# Nanobody variants against NAD(P)H-quinone oxidoreductase subunit O

The target was NAD(P)H-quinone oxidoreductase subunit O from *Prochlorococcus marinus*.

Target sequence: MTDSIPKKPFKKGSLVFVDRENYIKSIEALASDDDLPNYVFEGPGEILSVKDEYAQVRWRRPVPDVWLKLDQLKEYTQ

Starting nanobody (the binder), numbered sequentially rather than by an antibody scheme: EVQLLESGGGEVQPGGSLRLSCAASGFTFSKYFMSWYRQAPGKQREWVSTILGTGPAFYAESVKGRFTISRDNAKNTLYLQMSSLRAEDTAVYYCAKSKRGSFAAFDTEDSYAYWGQGTLVTVKP

All structures and effects on binding described here were computed, not measured, and are best taken as plausible estimates.

## 1. A104V

With A104V in CDR3, the design ranked about the same. Binder Ala104 had formed a backbone-to-backbone hydrogen bond with target Trp67, and valine kept it. Such a bond needs no particular side chain, which may explain why a modest increase in size was tolerated. The starting sequence remained the working design.

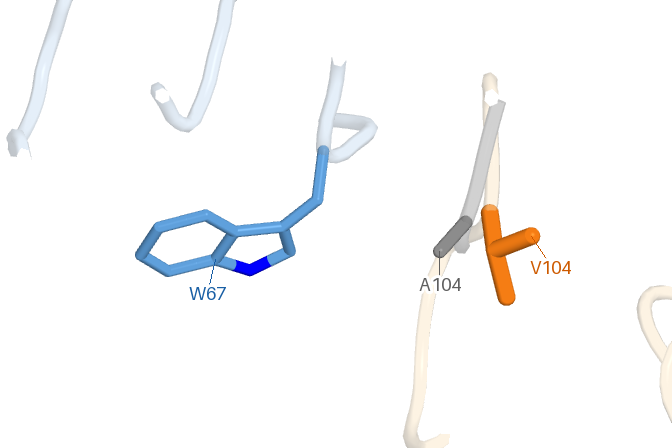
A104V is shown beside target Trp67, with the old side chain in gray, the new one in orange and the target in blue. Dashes in these pictures mark polar contacts in a single prediction; the text counts only contacts that most of the models share.

## 2. F58E/F106I/T108D

The F58E/F106I/T108D variant ranked far higher. In CDR2, binder Phe58 had rested against target Lys51 and Trp67, whereas glutamate answered the lysine's positive charge with a salt bridge. In CDR3, Ile106 preserved the hydrophobic contact with target Trp67, and Asp108, like the threonine before it, only grazed target Pro64.

Elsewhere, binder Phe33 settled against target Tyr54 and Trp67, and the backbone of binder Gly53 gained a hydrogen bond to that tyrosine. Both charge pairing and added aromatic packing could have helped, but no substitution was tested alone. All three were carried into the working design.

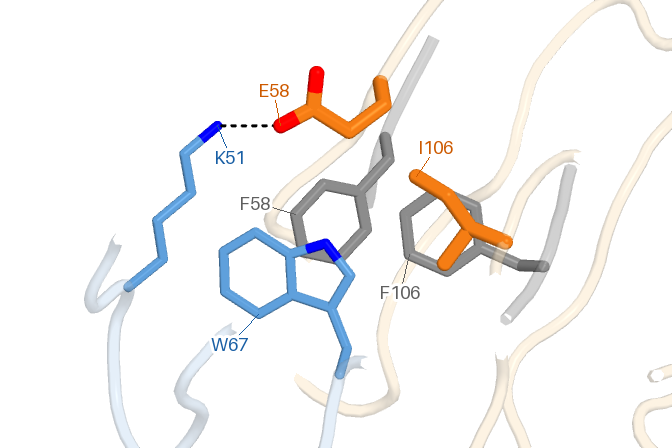
F58E and F106I are shown with target Lys51 and Trp67.

## 3. P56A/A57T/D108N

Predicted binding was much weaker after P56A/A57T/D108N. In CDR2, Ala56 kept proline's contacts with target Lys51 and Asp52 and added a backbone hydrogen bond to the aspartate. Binder Thr57 bonded through its backbone to target Lys51, which alanine had scarcely reached, while CDR3 position 108 still only brushed target Pro64.

Binder Gly53, however, lost its bond to target Tyr54, and binder Ser102 left target Lys69. The new hydrogen bonds may not have compensated for these shifts, though the cause could not be assigned to one substitution. None was kept.

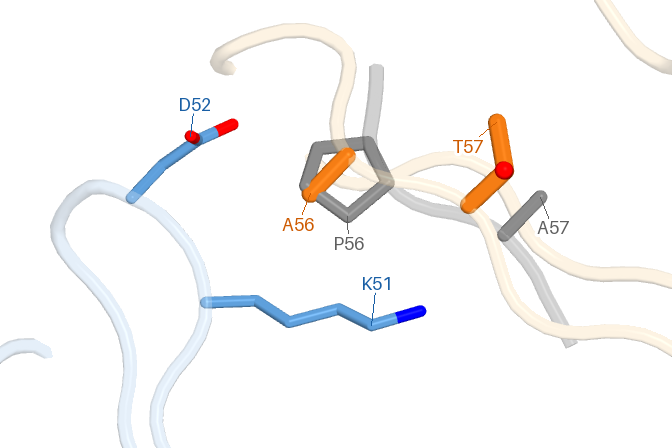
P56A and A57T appear alongside target Lys51 and Asp52.

## 4. K31N/G101K/F103M

K31N/G101K/F103M ranked far below the working design and was set aside. In CDR1, Lys31 had touched target Ile27 while lying near the like charge of target Lys69; asparagine made no stable contact. In CDR3, Gly101 had bonded through its backbone to target Ser32. Lysine instead lay against target Ala31 and Ser32 and bonded to the alanine's backbone.

Binder Phe103 had occupied a hydrophobic patch formed by target Leu36, Pro37, Val40, Val66 and Leu68. Methionine no longer reached Val40. A flexible chain may have filled this patch less well than a ring, although the other substitutions could also have caused the drop.

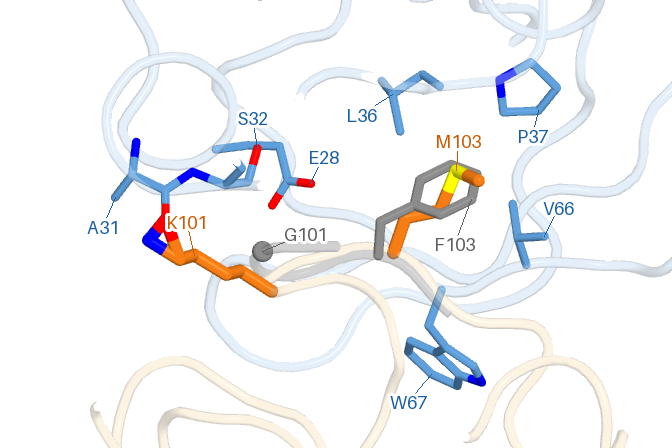
F103M and G101K are shown among target Glu28, Ala31, Ser32, Leu36, Pro37, Val66 and Trp67.

## 5. L52A/S102I/A104Y

Predicted affinity decreased sharply with L52A/S102I/A104Y. In the working design, CDR2 Leu52 contacted target Tyr54 and Trp67, CDR3 Ser102 touched target Lys69, and binder Ala104 paired with the backbone of target Trp67. The variant could not be placed reliably on the target, so its contacts were unknown. Shortening leucine may have removed useful packing, or the larger CDR3 side chains may have crowded the interface. The substitutions were dropped.

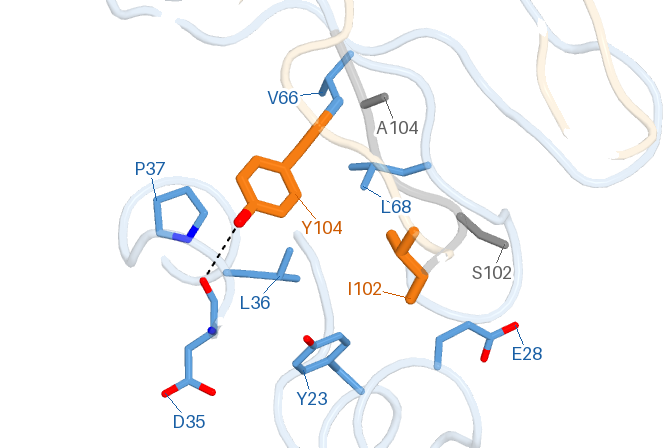
A104Y and S102I are drawn with target Tyr23, Glu28, Asp35, Leu36, Pro37, Val66 and Leu68.

## 6. F33I/R100H/F103N

The combination F33I/R100H/F103N ranked far worse, and its position on the target was uncertain. CDR1 Phe33 had met the rings of target Tyr54 and Trp67, while CDR3 Arg100 had run along target Asp34, Asp35 and Leu36, bonding to the Asp35 backbone. Isoleucine lacks a ring, and histidine is shorter than arginine and usually uncharged. Polar asparagine was probably also a poor replacement for binder Phe103 in the hydrophobic patch. These effects could not be separated, and the working design stood.

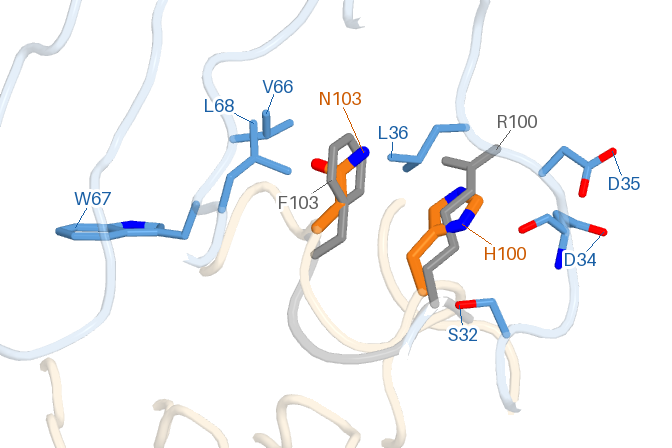
F103N and R100H appear with target Ser32, Asp34, Asp35, Leu36, Val66, Trp67 and Leu68.

## 7. F33L/T54I/A105R

F33L/T54I/A105R was expected to reduce affinity greatly, and no dependable model of the complex emerged. Leucine removed the binder Phe33 ring from beside target Tyr54 and Trp67. In CDR2, Thr54 had touched target Tyr54 and hydrogen-bonded to target Asp52, and isoleucine offered no hydroxyl to that polar neighbor. In CDR3, a long, charged arginine replaced the small Ala105 that had sat against target Pro64. Any of these changes could have contributed, and none was carried forward.

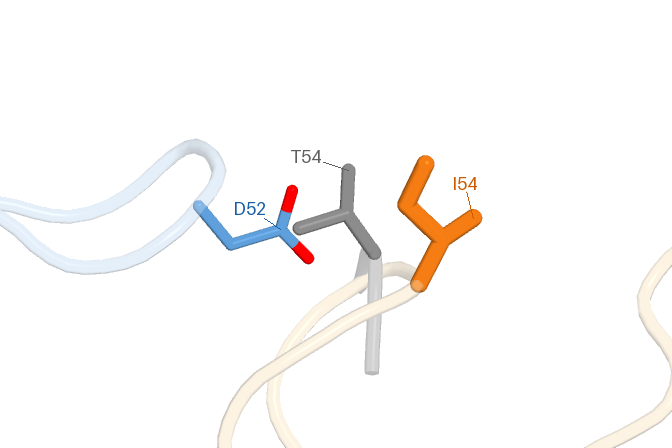
T54I is shown with target Asp52, with the old binder laid onto the new pose.

## 8. L52V/G101V/Y114R

With L52V/G101V/Y114R, the design ranked far lower and was discarded. Its binding arrangement was unresolved, leaving only the old contacts as clues. Valine shortened the reach of binder Leu52 toward target Tyr54 and Trp67. Binder Gly101 had bonded to target Ser32 through its backbone, a close approach that a branched side chain might obstruct. CDR3 Tyr114 had made only marginal contact with target Asp33, which said little about the effect of arginine there.

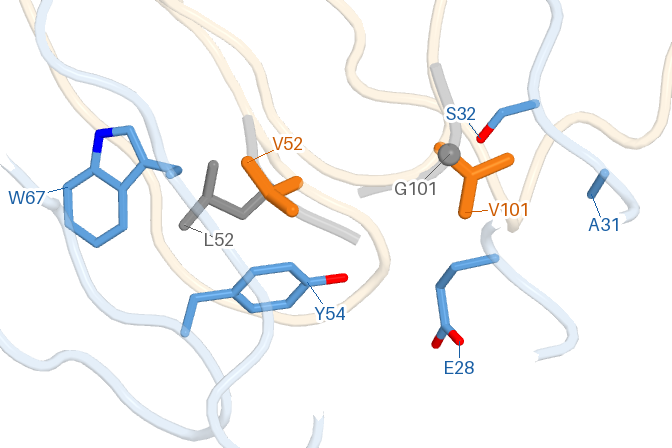
G101V and L52V are shown with target Glu28, Ala31, Ser32, Tyr54 and Trp67.

## 9. P56S

Predicted binding was weaker with P56S. Binder Pro56 had lain against target Lys51 and Asp52; serine kept the lysine contact and hydrogen-bonded to the aspartate. CDR1 also gained contacts with target Ala29 and Leu30. These gains did not explain the decline, and the working design retained proline.

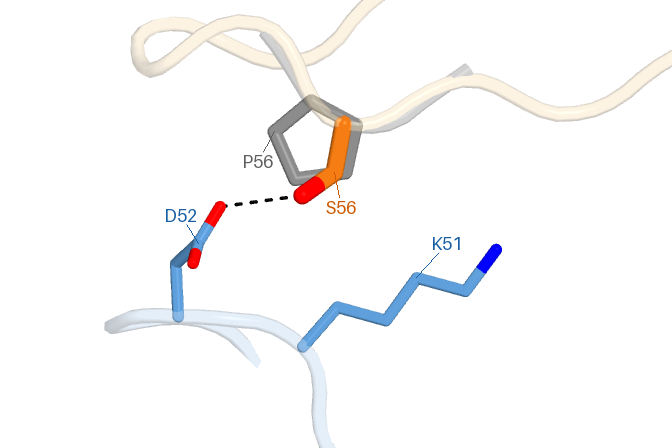
P56S is drawn beside target Lys51 and Asp52.

## 10. G53T

On its own, G53T in CDR2 ranked far worse. Glycine had bonded to target Tyr54 through its backbone, and threonine both bonded to and pressed against that residue. Meanwhile, binder Leu52 lost contact with target Trp67, and binder Thr54 lost contact with target Tyr54. In this sequence context, the added side chain may have displaced its neighbors. The working design was unchanged.

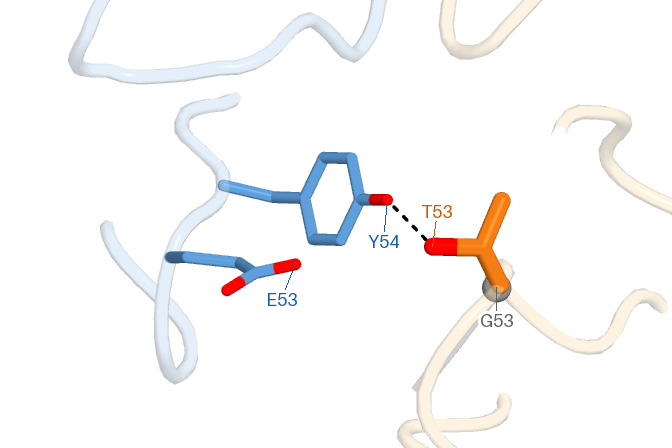
G53T appears with target Glu53 and Tyr54.

## 11. L52M/P56Y/S102A

L52M/P56Y/S102A left predicted affinity essentially unchanged. Binder Met52 preserved leucine's contacts with target Tyr54 and Trp67, consistent with a need for hydrophobic reach. Binder Tyr56 still touched target Lys51 but traded Asp52 for Trp67, and binder Ala102 kept target Lys69 while adding Glu28.

The salt bridge from binder Glu58 to target Lys51 disappeared without a net penalty, so it was either dispensable here or offset by the new contacts. These substitutions were not adopted.

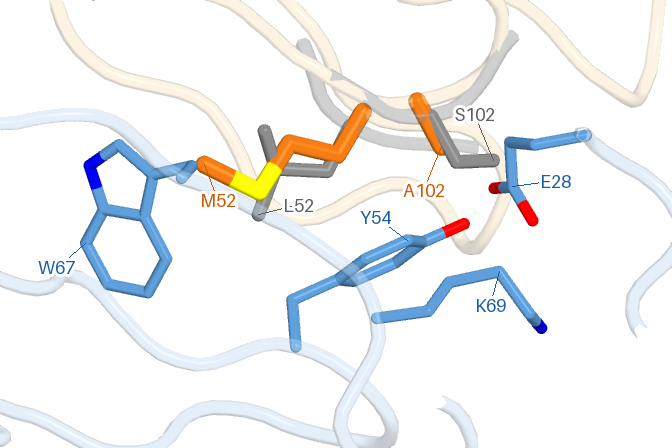
S102A and L52M are shown with target Glu28, Tyr54, Trp67 and Lys69.

## 12. G53W/K97H/F103N

A large decrease in predicted affinity followed G53W/K97H/F103N, and the modelled placement was too uncertain to interpret. Tryptophan added great bulk where binder Gly53 had approached target Tyr54. Histidine was unlikely to sustain the salt bridge between CDR3 Lys97 and target Asp33. Asparagine again removed the binder Phe103 ring from the hydrophobic patch, a recurrence that suggested its importance without isolating it. The variant was rejected.

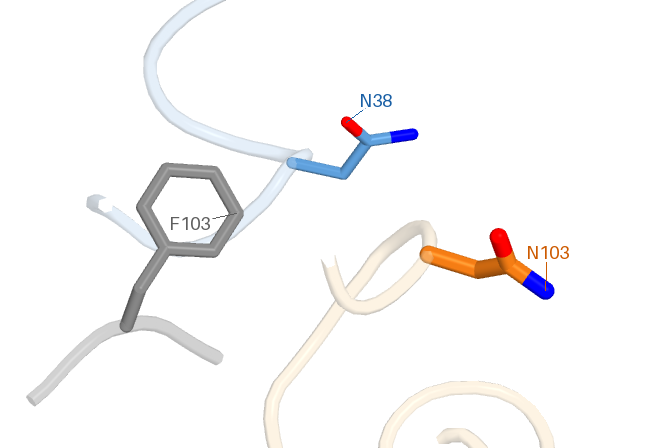
F103N is shown with target Asn38, with the old binder superimposed on the new pose.

## 13. G53T/A57T/A104V

G53T/A57T/A104V ranked slightly higher and became the working design. Binder Thr53 replaced glycine's backbone bond to target Tyr54 with a hydrogen bond and packing. Binder Thr57 turned a glancing contact with target Lys51 into a backbone hydrogen bond, and binder Val104 maintained the backbone pairing with target Trp67. Binder Glu58, Arg100 and Gly101 also gained contacts with target Trp67, Tyr23 and Tyr54, respectively.

Unlike in trial 10, binder Leu52 stayed against target Trp67. The accompanying substitutions may therefore have helped the loop accommodate Thr53, though their individual roles were unclear.

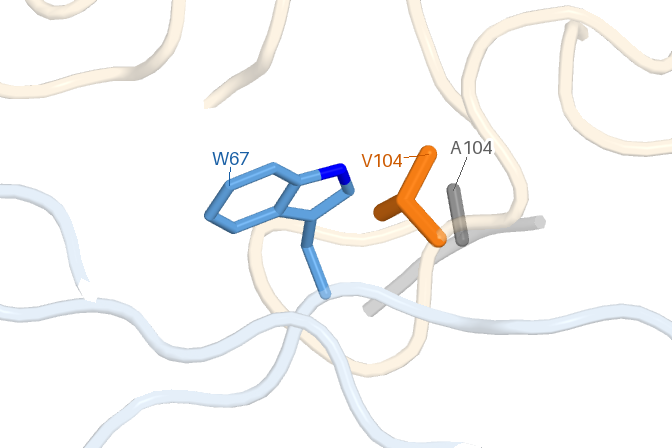
A104V is drawn next to target Trp67.

## 14. P56N

P56N was expected to enhance affinity slightly, and it was kept. Asparagine retained the contact that binder Pro56 had made with target Lys51 but gave up target Asp52. Binder Thr54 now rested against target Asp52 and Tyr54, while binder Arg100 lost its bond to target Tyr23. A small CDR2 rearrangement may have helped. Since serine had ranked lower in an earlier background, simply removing proline was an insufficient explanation.

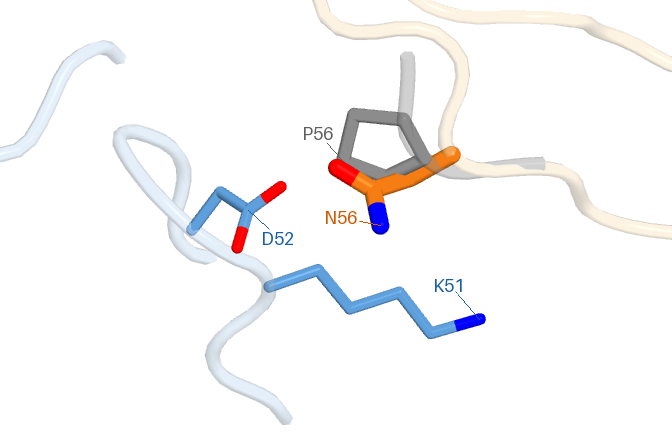
P56N is shown beside target Lys51 and Asp52.

## The final design and what the predictions favored

The design from trial 14 was the best overall. It carried G53T/P56N/A57T/F58E/A104V/F106I/T108D, ranked far higher than the start and had a confidently predicted interface.

Final sequence: EVQLLESGGGEVQPGGSLRLSCAASGFTFSKYFMSWYRQAPGKQREWVSTILTTGNTEYAESVKGRFTISRDNAKNTLYLQMSSLRAEDTAVYYCAKSKRGSFVAIDDEDSYAYWGQGTLVTVKP

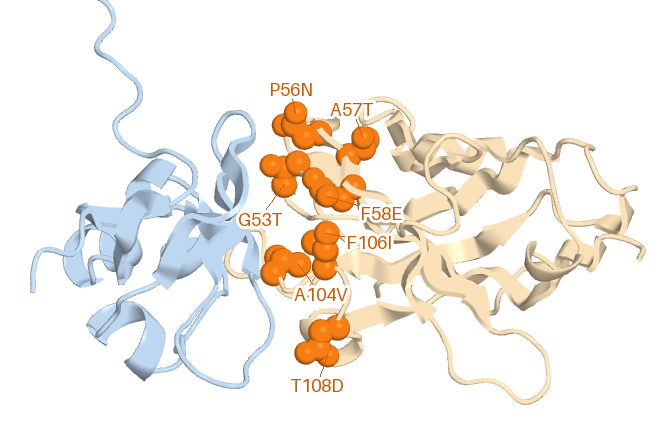
The whole final complex is shown with the target in pale blue, the binder in pale orange and side chains differing from the start as orange spheres.

The predictions favored hydrophobic cover for two parts of the target. Binder Phe103 filled the patch of target Leu36, Pro37, Val40, Val66 and Leu68. The rings of target Tyr54 and Trp67 were met by binder Phe33 and a leucine or methionine at position 52, with Ile106 also against the tryptophan. Binder positions 103 and 104 paired with the backbone of target Trp67, and either alanine or valine served at 104.

Along target Lys51 to Tyr54, the highest-ranked design offered a polar CDR2: Thr53, Thr54, Asn56, Thr57 and an acidic Glu58 opposite the lysine. Thr53 was favored only in the company of Thr57 and Val104, and serine at binder position 56 was disfavored.

The predictions also argued against replacing binder Phe33 or Phe103, shortening Leu52, enlarging Gly101, or placing very bulky side chains at binder positions 53, 104 and 105. Those cautions came from combined substitutions, so each remained an inference.